# Swaps in an antibody Fv against a molybdopterin converting factor

The target was a putative molybdopterin converting factor from Heliobacteriaceae.

Target sequence: MSDHQRDNVAPESITVFVKLFATFRVNRFSTGHMAVPLGATVREVLSALAIPEQEVAICMVNGHSKEIDHILSDGDTLSLFPPVGGG

Starting Fv, with VH and VL each numbered sequentially: VH: QVQLVQSGAEVKKPGSSVKVSCKASGGSLRRLIFSWVRQAPGQGLEYLGWILFYYELLKYNEKFKGRVTITADKSTSTAYMELSSLRSEDTAVYYCARRIIPPYGYGDNDIYWGQGTMVTVSS VL: DVVMTQSPLSLPVTLGQPASISCRSSQSLLRPYGITNLYWFQQRPGQSPRRLIYKVSNRDSGVPDRFSGSGSGTDFTLKISRVEAEDVGVYYCMQIYDWRLTFGQGTKLEIK

Here is the predicted structure of the unmutated complex.
Amino acid sequence: MSDHQRDNVAPESITVFVKLFATFRVNRFSTGHMAVPLGATVREVLSALAIPEQEVAICMVNGHSKEIDHILSDGDTLSLFPPVGGG
Amino acid sequence: QVQLVQSGAEVKKPGSSVKVSCKASGGSLRRLIFSWVRQAPGQGLEYLGWILFYYELLKYNEKFKGRVTITADKSTSTAYMELSSLRSEDTAVYYCARRIIPPYGYGDNDIYWGQGTMVTVSS
Amino acid sequence: DVVMTQSPLSLPVTLGQPASISCRSSQSLLRPYGITNLYWFQQRPGQSPRRLIYKVSNRDSGVPDRFSGSGSGTDFTLKISRVEAEDVGVYYCMQIYDWRLTFGQGTKLEIK
């Protein structure tokens, strides 16, 4: 039963639309879709993009301020802002 | 030390598709970016697109949007580039190049090229 | 969209003489923290590009010290102090922005 479940179930992933602002764009991208594991948090996206948690001033999910340990859902829009508003 | 090995040369007819593979070995895949570049005979280097391998985050050069598909197979550590609706001007050596996202997102000391894959489009 | 423009596109040089290749970007390549992702590659006939210089002026391992890079902002230069027969090939400048690679047209170096 467990082998059958493992063989028939791909690891679940969700798609998150990531928006990076100001200096977070440098040597990265401005926007893009990421496939992350089901249950992934904002922290896991930061780690994937090598963004130090201490540099995040504002984290918004679907237009609402959230903490770094917020669990993401499929189709979420995640916007990340550093503390100095270069614009 | 990630090493790159590309698939072998291909001869294709106009209107068909080609799928070039690029296998990475050694090192972590989570910060790995593959970029695809081609070079027609006697011409310069032309960028096609990139993929952040593990997370499948990608962007294409707009010139090729609609004809190029870049994918990742994490189980084999292999990135693929597929070019559809081939024309004779698509005859080129296709390179993959890799880089690794630095820890703080700034500076990049590494870019390494695969050996290239010759794709010839002829009737 | 950044455009990289090299000059000259063809560079015949006498053995033992210096060579200089210019690369100009349509936008400043200076990024936060003083970073400039400007590279020089050498491509010998039938080979993959080989990195010579990274971040404007840093020679890659095994690159002879007769190669040097310089510049800032929008203007960059690759110099070869004394051209040797093995230096024949095409030289490309390249920049990275938003993880996209943008190349100059290439400069073909030949021994005359």

Every structure here was predicted, and every statement about binding was computed from those structures rather than measured.

## Design 1: VH Pro103Phe and VL Trp99Tyr

We begin with VH Pro103Phe and VL Trp99Tyr, which gave a poorer predicted binder than the start, our incumbent. VL Trp99 had lain against target Asn27, Arg28 and Phe29, hydrogen-bonding to that loop's backbone, while VH Pro103 had only grazed target Ala50. The variant could not be placed reliably, and neither swap could be blamed alone.

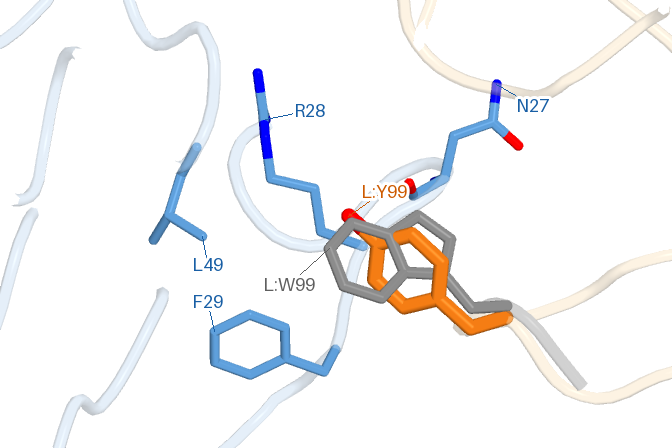
VL Trp99Tyr laid onto the incumbent's pose, with the old side chain gray, the new one orange, and target Asn27, Arg28, Phe29 and Leu49 blue. Each close-up shows one of several predicted models, with close polar atoms joined by dashes; the text counts only contacts that most of the models share.

## Design 2: VH Tyr106Asp and VL Trp99Tyr

With VH Tyr106Asp accompanying VL Trp99Tyr, predicted binding was again weaker. VH Tyr106 had rested on target Val26, a nonpolar side chain that a charged aspartate would probably suit poorly. But the new pose was uncertain, and the VL swap could equally have been responsible.

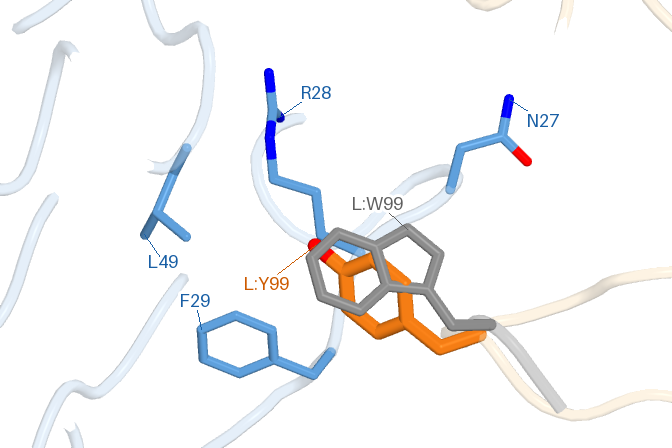
VL Trp99Tyr superimposed on the incumbent's pose, beside target Asn27, Arg28 and Phe29.

## Design 3: VH Tyr104Phe and VH Gly107Leu

Two swaps in CDR-H3, VH Tyr104Phe and VH Gly107Leu, were together expected to hurt. The tyrosine had touched target Pro52 and hydrogen-bonded through its backbone to target Arg28, and the glycine had just reached target Asn27. Leucine may have crowded the loop, although without a dependable pose that remained a guess.

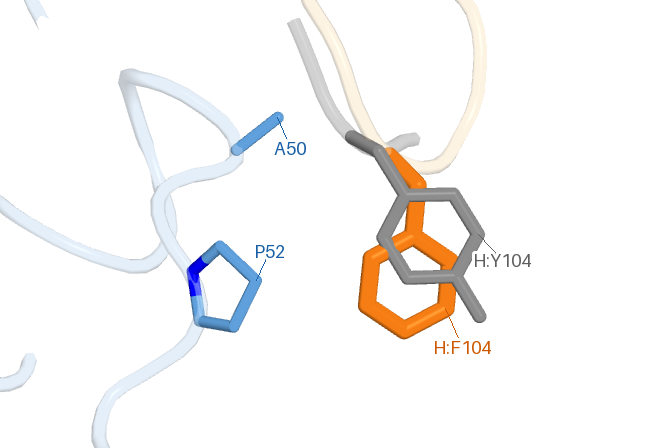
VH Tyr104Phe laid onto the incumbent's pose, near target Ala50 and Pro52.

## Design 4: VH Tyr55Asn

Now take a single swap, VH Tyr55Asn: the modelled interface deteriorated. This CDR-H2 tyrosine had packed against target Met34 and Ala48 while its backbone paired with that of Ala35, on a target strand. The asparagine variant found no convincing pose. Asparagine has the same backbone groups, so the likelier loss was the ring's broad packing surface.

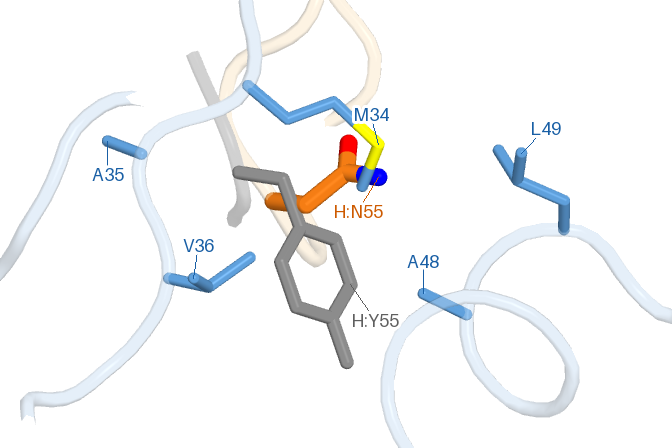
VH Tyr55Asn overlaid on the incumbent's pose, with target Met34, Ala35, Val36 and Ala48.

## Design 5: VH Tyr55Asn and VL Ile96Leu

Combining VH Tyr55Asn with VL Ile96Leu also made a poorer predicted binder, so the start remained the incumbent. VL Ile96, in CDR-L3, had only brushed target Asn27. The pose was again unresolved, and reshaping this marginal side chain evidently did not make up for the missing tyrosine.

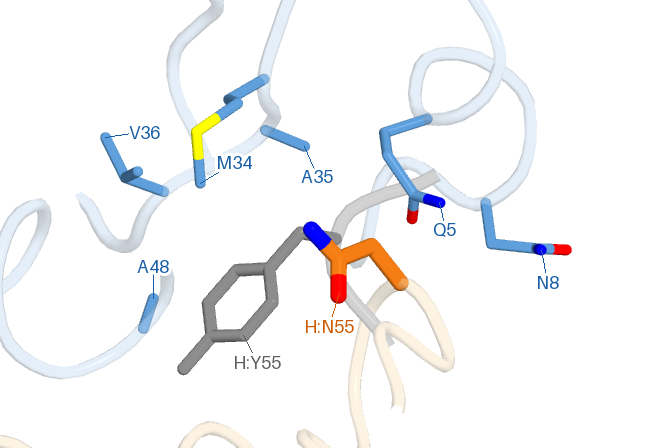
VH Tyr55Asn with target Gln5, Asn8, Met34, Ala35, Val36 and Ala48.

## Design 6: VL Trp99Met

With VL Trp99Met, predicted binding was far stronger, and this design became the incumbent. Methionine kept the packing against target Arg28 and Phe29 but gave up tryptophan's hydrogen bonds and its contact with target Asn27. VL Asp98 also stopped packing against target Phe29.

Notice what happened in CDR-H3, though. VH Pro102 settled against target Asn27, the VH Gly105 backbone hydrogen-bonded to that same residue, and the VH Tyr104 backbone paired with that of target Ala50. A slimmer, flexible side chain plausibly let the target loop sit better against VH.

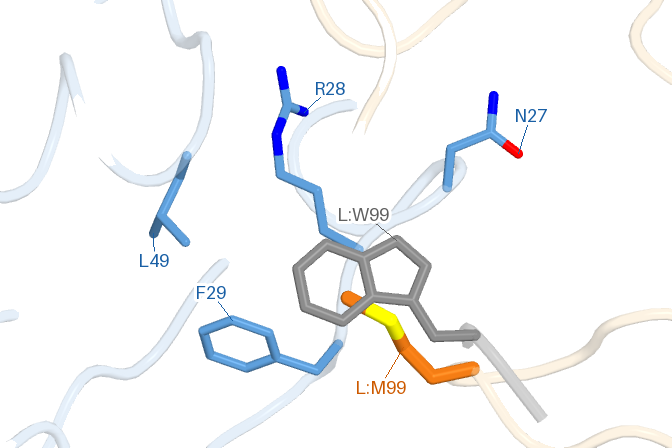
VL Trp99Met beside target Asn27, Arg28, Phe29 and Leu49.

## Design 7: VH Arg31Gly

The swap VH Arg31Gly, in CDR-H1, was expected to hurt and was not kept. Arginine had leaned on target Ala50, whereas glycine scarcely reached target Ala48. VL Met99 gained a backbone hydrogen bond with target Arg28, but that apparently did not offset the lost side chain.

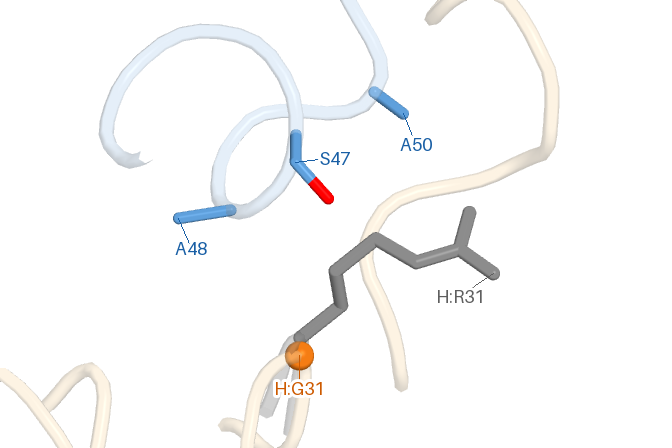
VH Arg31Gly near target Ser47, Ala48 and Ala50.

## Design 8: VH Tyr104Ser and VL Met99Leu

When VH Tyr104Ser came with VL Met99Leu, the modelled interface improved, and both were carried forward. Serine lost the ring's contact with target Pro52 but retained the backbone hydrogen bonds to target Arg28 and Ala50. Leucine, like methionine, packed against target Arg28 and Phe29. The tyrosine ring therefore looked dispensable, although the contacts did not reveal which swap brought the gain.

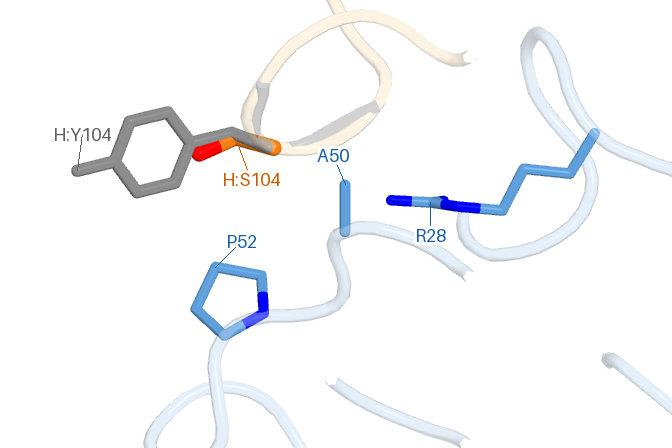
VH Tyr104Ser with target Arg28, Ala50 and Pro52.

## Design 9: VH Asn109Phe and VL Arg31His

After VH Asn109Phe and VL Arg31His, predicted binding was about the same, and the incumbent stayed. Phenylalanine replaced a hydrogen bond to target Asn27 with packing. Histidine grazed target Val26, where arginine by then had no lasting contact. Elsewhere, VH Ser104 lost its bond to target Arg28 and VL Leu99 its contact with target Phe29, at no evident net cost.

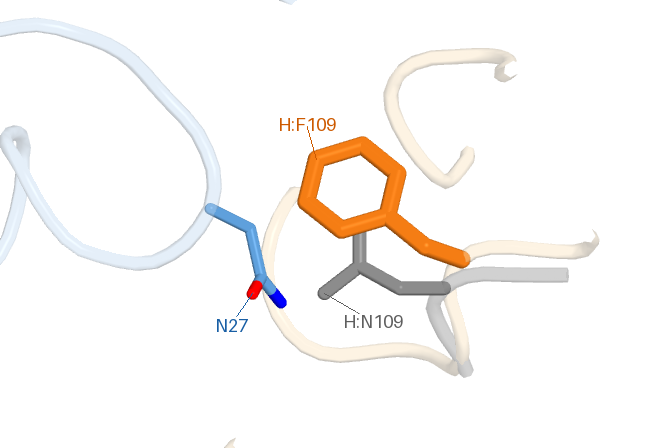
VH Asn109Phe beside target Asn27.

## Design 10: VH Glu56Tyr and VH Asn109His

Together, VH Glu56Tyr and VH Asn109His were expected neither to help nor to hurt, and were left behind. Tyrosine lay against target Ala35, which glutamate had hardly touched, and histidine kept the hydrogen bond to target Asn27 while adding packing. VH Ser104, however, lost its backbone pairing with target Ala50, so gains and losses may have cancelled.

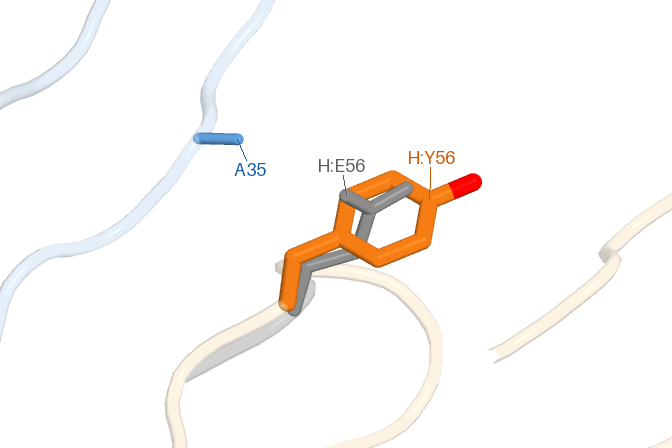
VH Glu56Tyr beside target Ala35.

## Design 11: VH Arg31His and VH Tyr106Phe

The design carrying VH Arg31His and VH Tyr106Phe was a far poorer predicted binder. Histidine traded arginine's contact with target Ala50 for packing on target Ala48 and a hydrogen bond to the backbone of target Ser47. Phenylalanine still covered target Val26. Design 7 made the lost arginine a reasonable suspect, but the missing tyrosine hydroxyl could not be ruled out.

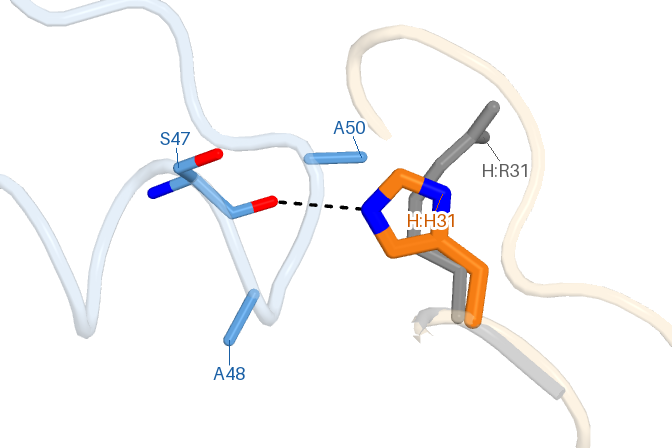
VH Arg31His near target Ser47, Ala48 and Ala50.

## Design 12: VH Glu56Asp and VL Asp98Glu

Next came VH Glu56Asp and VL Asp98Glu, which left predicted binding essentially level and the incumbent in place. VH residue 56 still only skimmed target His33 and Ala35. VL Asp98 had hydrogen-bonded to the backbone of target Ser30, while the longer glutamate bonded to that serine and packed against target Arg25, Phe29 and Ser30. Perhaps offsetting this, VH Ser104 lost its bond to target Arg28, and VL Leu99 slipped off target Phe29.

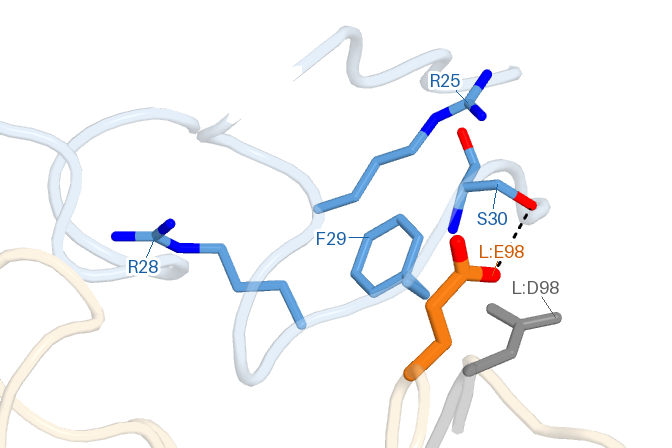
VL Asp98Glu with target Arg25, Arg28, Phe29 and Ser30.

## Design 13: VH Glu56Ala

On its own, VH Glu56Ala gave a comparable predicted binder and was not adopted. Alanine made the same glancing contacts with target His33 and Ala35 as glutamate. Taken with the tyrosine and aspartate designs, this suggested a tolerant position whose charge mattered little.

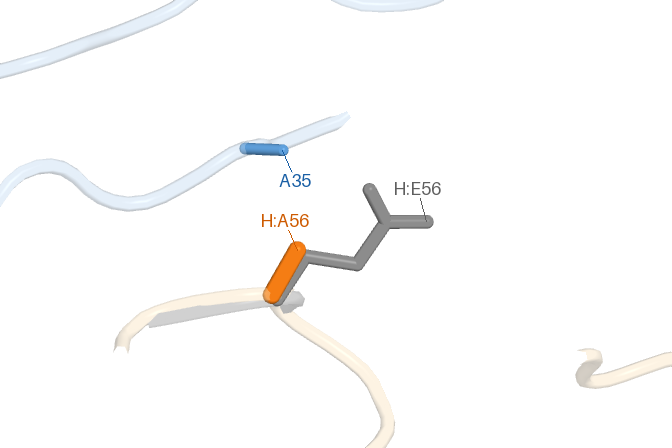
VH Glu56Ala next to target Ala35.

## Design 14: VH Arg30Trp

The modelled interface deteriorated sharply with VH Arg30Trp. Arginine had only brushed target Ala48, whereas tryptophan pressed against Ser47 and Ala48 on the target helix. VH Ser104 lost its bond to target Arg28, but we saw that loss tolerated in designs 9 and 12. The contacts did not explain so large a drop, though bulk or lost positive charge may have contributed.

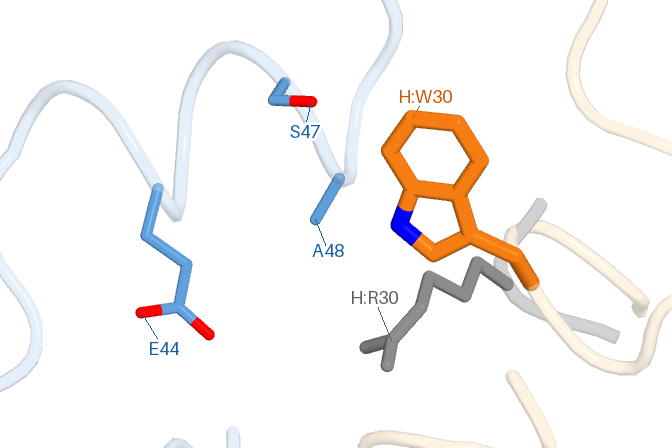
VH Arg30Trp beside target Glu44, Ser47 and Ala48.

## Design 15: VH Gly107Ser and VL Asn37Arg

Pairing VH Gly107Ser with VL Asn37Arg made predicted binding much weaker. Arginine, in CDR-L1, preserved asparagine's hydrogen bond to target Asn27, but serine lost the glycine's backbone bond to it. So did VH Gly105, while VH Ser104 exchanged its bonds with target Arg28 and Ala50 for one to target Glu55. Either a side chain at VH 107 or the larger arginine could have displaced CDR-H3.

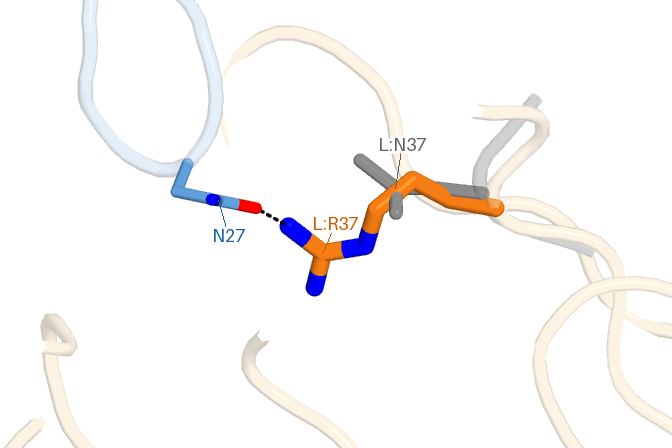
VL Asn37Arg with target Asn27.

## Design 16: VL Leu99His

Back in CDR-L3, VL Leu99His was expected to hurt badly. Leucine had packed against target Arg28 and Phe29. Histidine instead lay against target Asn27 and Arg28, hydrogen-bonding to their backbones and leaving Phe29. Recall that tryptophan also bonded to this backbone and fared far worse than methionine. The position seemed to prefer a nonpolar side chain without a ring.

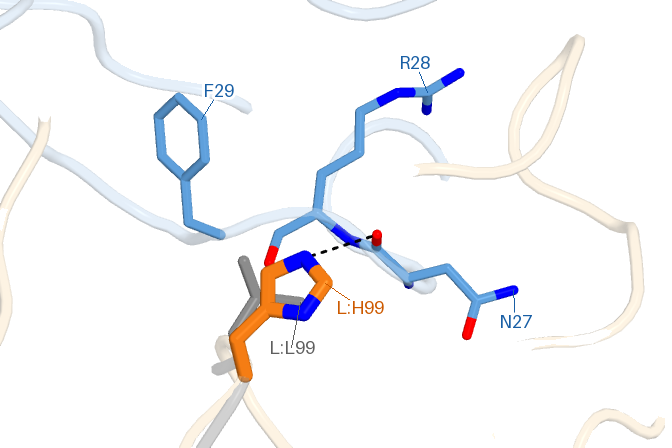
VL Leu99His beside target Asn27, Arg28 and Phe29.

## Design 17: VH Leu58Ile and VH Gly105Pro

VH Leu58Ile together with VH Gly105Pro produced a better predicted binder, which replaced design 8 as the incumbent. Neither residue at VH 58 made sustained contact with the target. Proline kept glycine's backbone hydrogen bond to target Asn27, although VH Ser104 lost its bonds to target Arg28 and Ala50, and VH Asn109 its bond to target Asn27. Proline may have stiffened the loop in a useful shape, but the contacts did not account for the gain, and neither swap was tested alone.

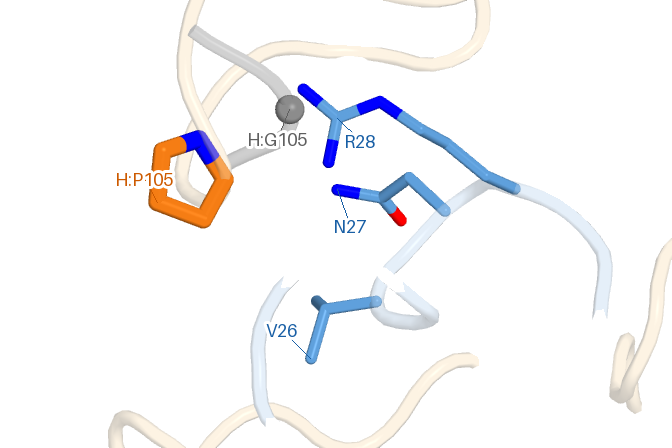
VH Gly105Pro near target Val26, Asn27 and Arg28.

## The resulting Fv

Design 17 was the best overall, a far better predicted binder than the start, with a confidently modelled interface. It carried VH Leu58Ile, VH Tyr104Ser, VH Gly105Pro and, by way of methionine, VL Trp99Leu.

Its sequence: VH: QVQLVQSGAEVKKPGSSVKVSCKASGGSLRRLIFSWVRQAPGQGLEYLGWILFYYELIKYNEKFKGRVTITADKSTSTAYMELSSLRSEDTAVYYCARRIIPPSPYGDNDIYWGQGTMVTVSS VL: DVVMTQSPLSLPVTLGQPASISCRSSQSLLRPYGITNLYWFQQRPGQSPRRLIYKVSNRDSGVPDRFSGSGSGTDFTLKISRVEAEDVGVYYCMQIYDLRLTFGQGTKLEIK

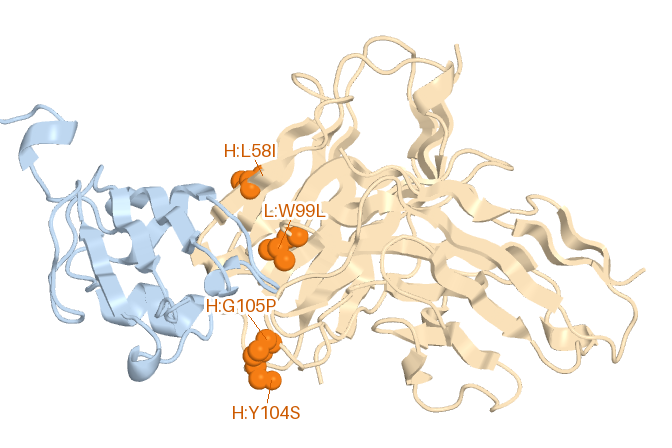
The final complex, with the target pale blue, the binder pale orange and side chains that differ from the start as orange spheres.

## What this target wants from a binder

So what did the predictions favor? First came a close fit around the target loop from Val26 to Ser30. Target Asn27 hydrogen-bonded with VL Asn37 and the VH Pro105 backbone, with VH Pro102 packed alongside. Target Phe29 met the nonpolar surfaces of VH Trp50, VH Leu57 and VL Leu99, and at that last position leucine or methionine was favored. VL Pro32, Tyr33 and Ile35 covered target Val26, and VL Asp98 bonded to the backbone of target Ser30.

Second, they favored keeping the aromatic VH Tyr55 against the target strand, paired with Ala35 and packed on Met34 and Val36, with VH Lys59 bonding to the backbone of target Thr31. Arginine was preferred at VH 30 and 31, and VH Arg30 formed a salt bridge with target Glu44 in the final model. VH 56 and 109 tolerated variety, and VH 104 needed no ring.

The predictions argued against rings at VL 99, asparagine at VH 55 and tryptophan at VH 30. Less certainly, because those swaps came in pairs, they argued against replacing VH Gly107 or enlarging VL Asn37. Overall, they favored side chains that fitted the target loop over those that simply added contacts.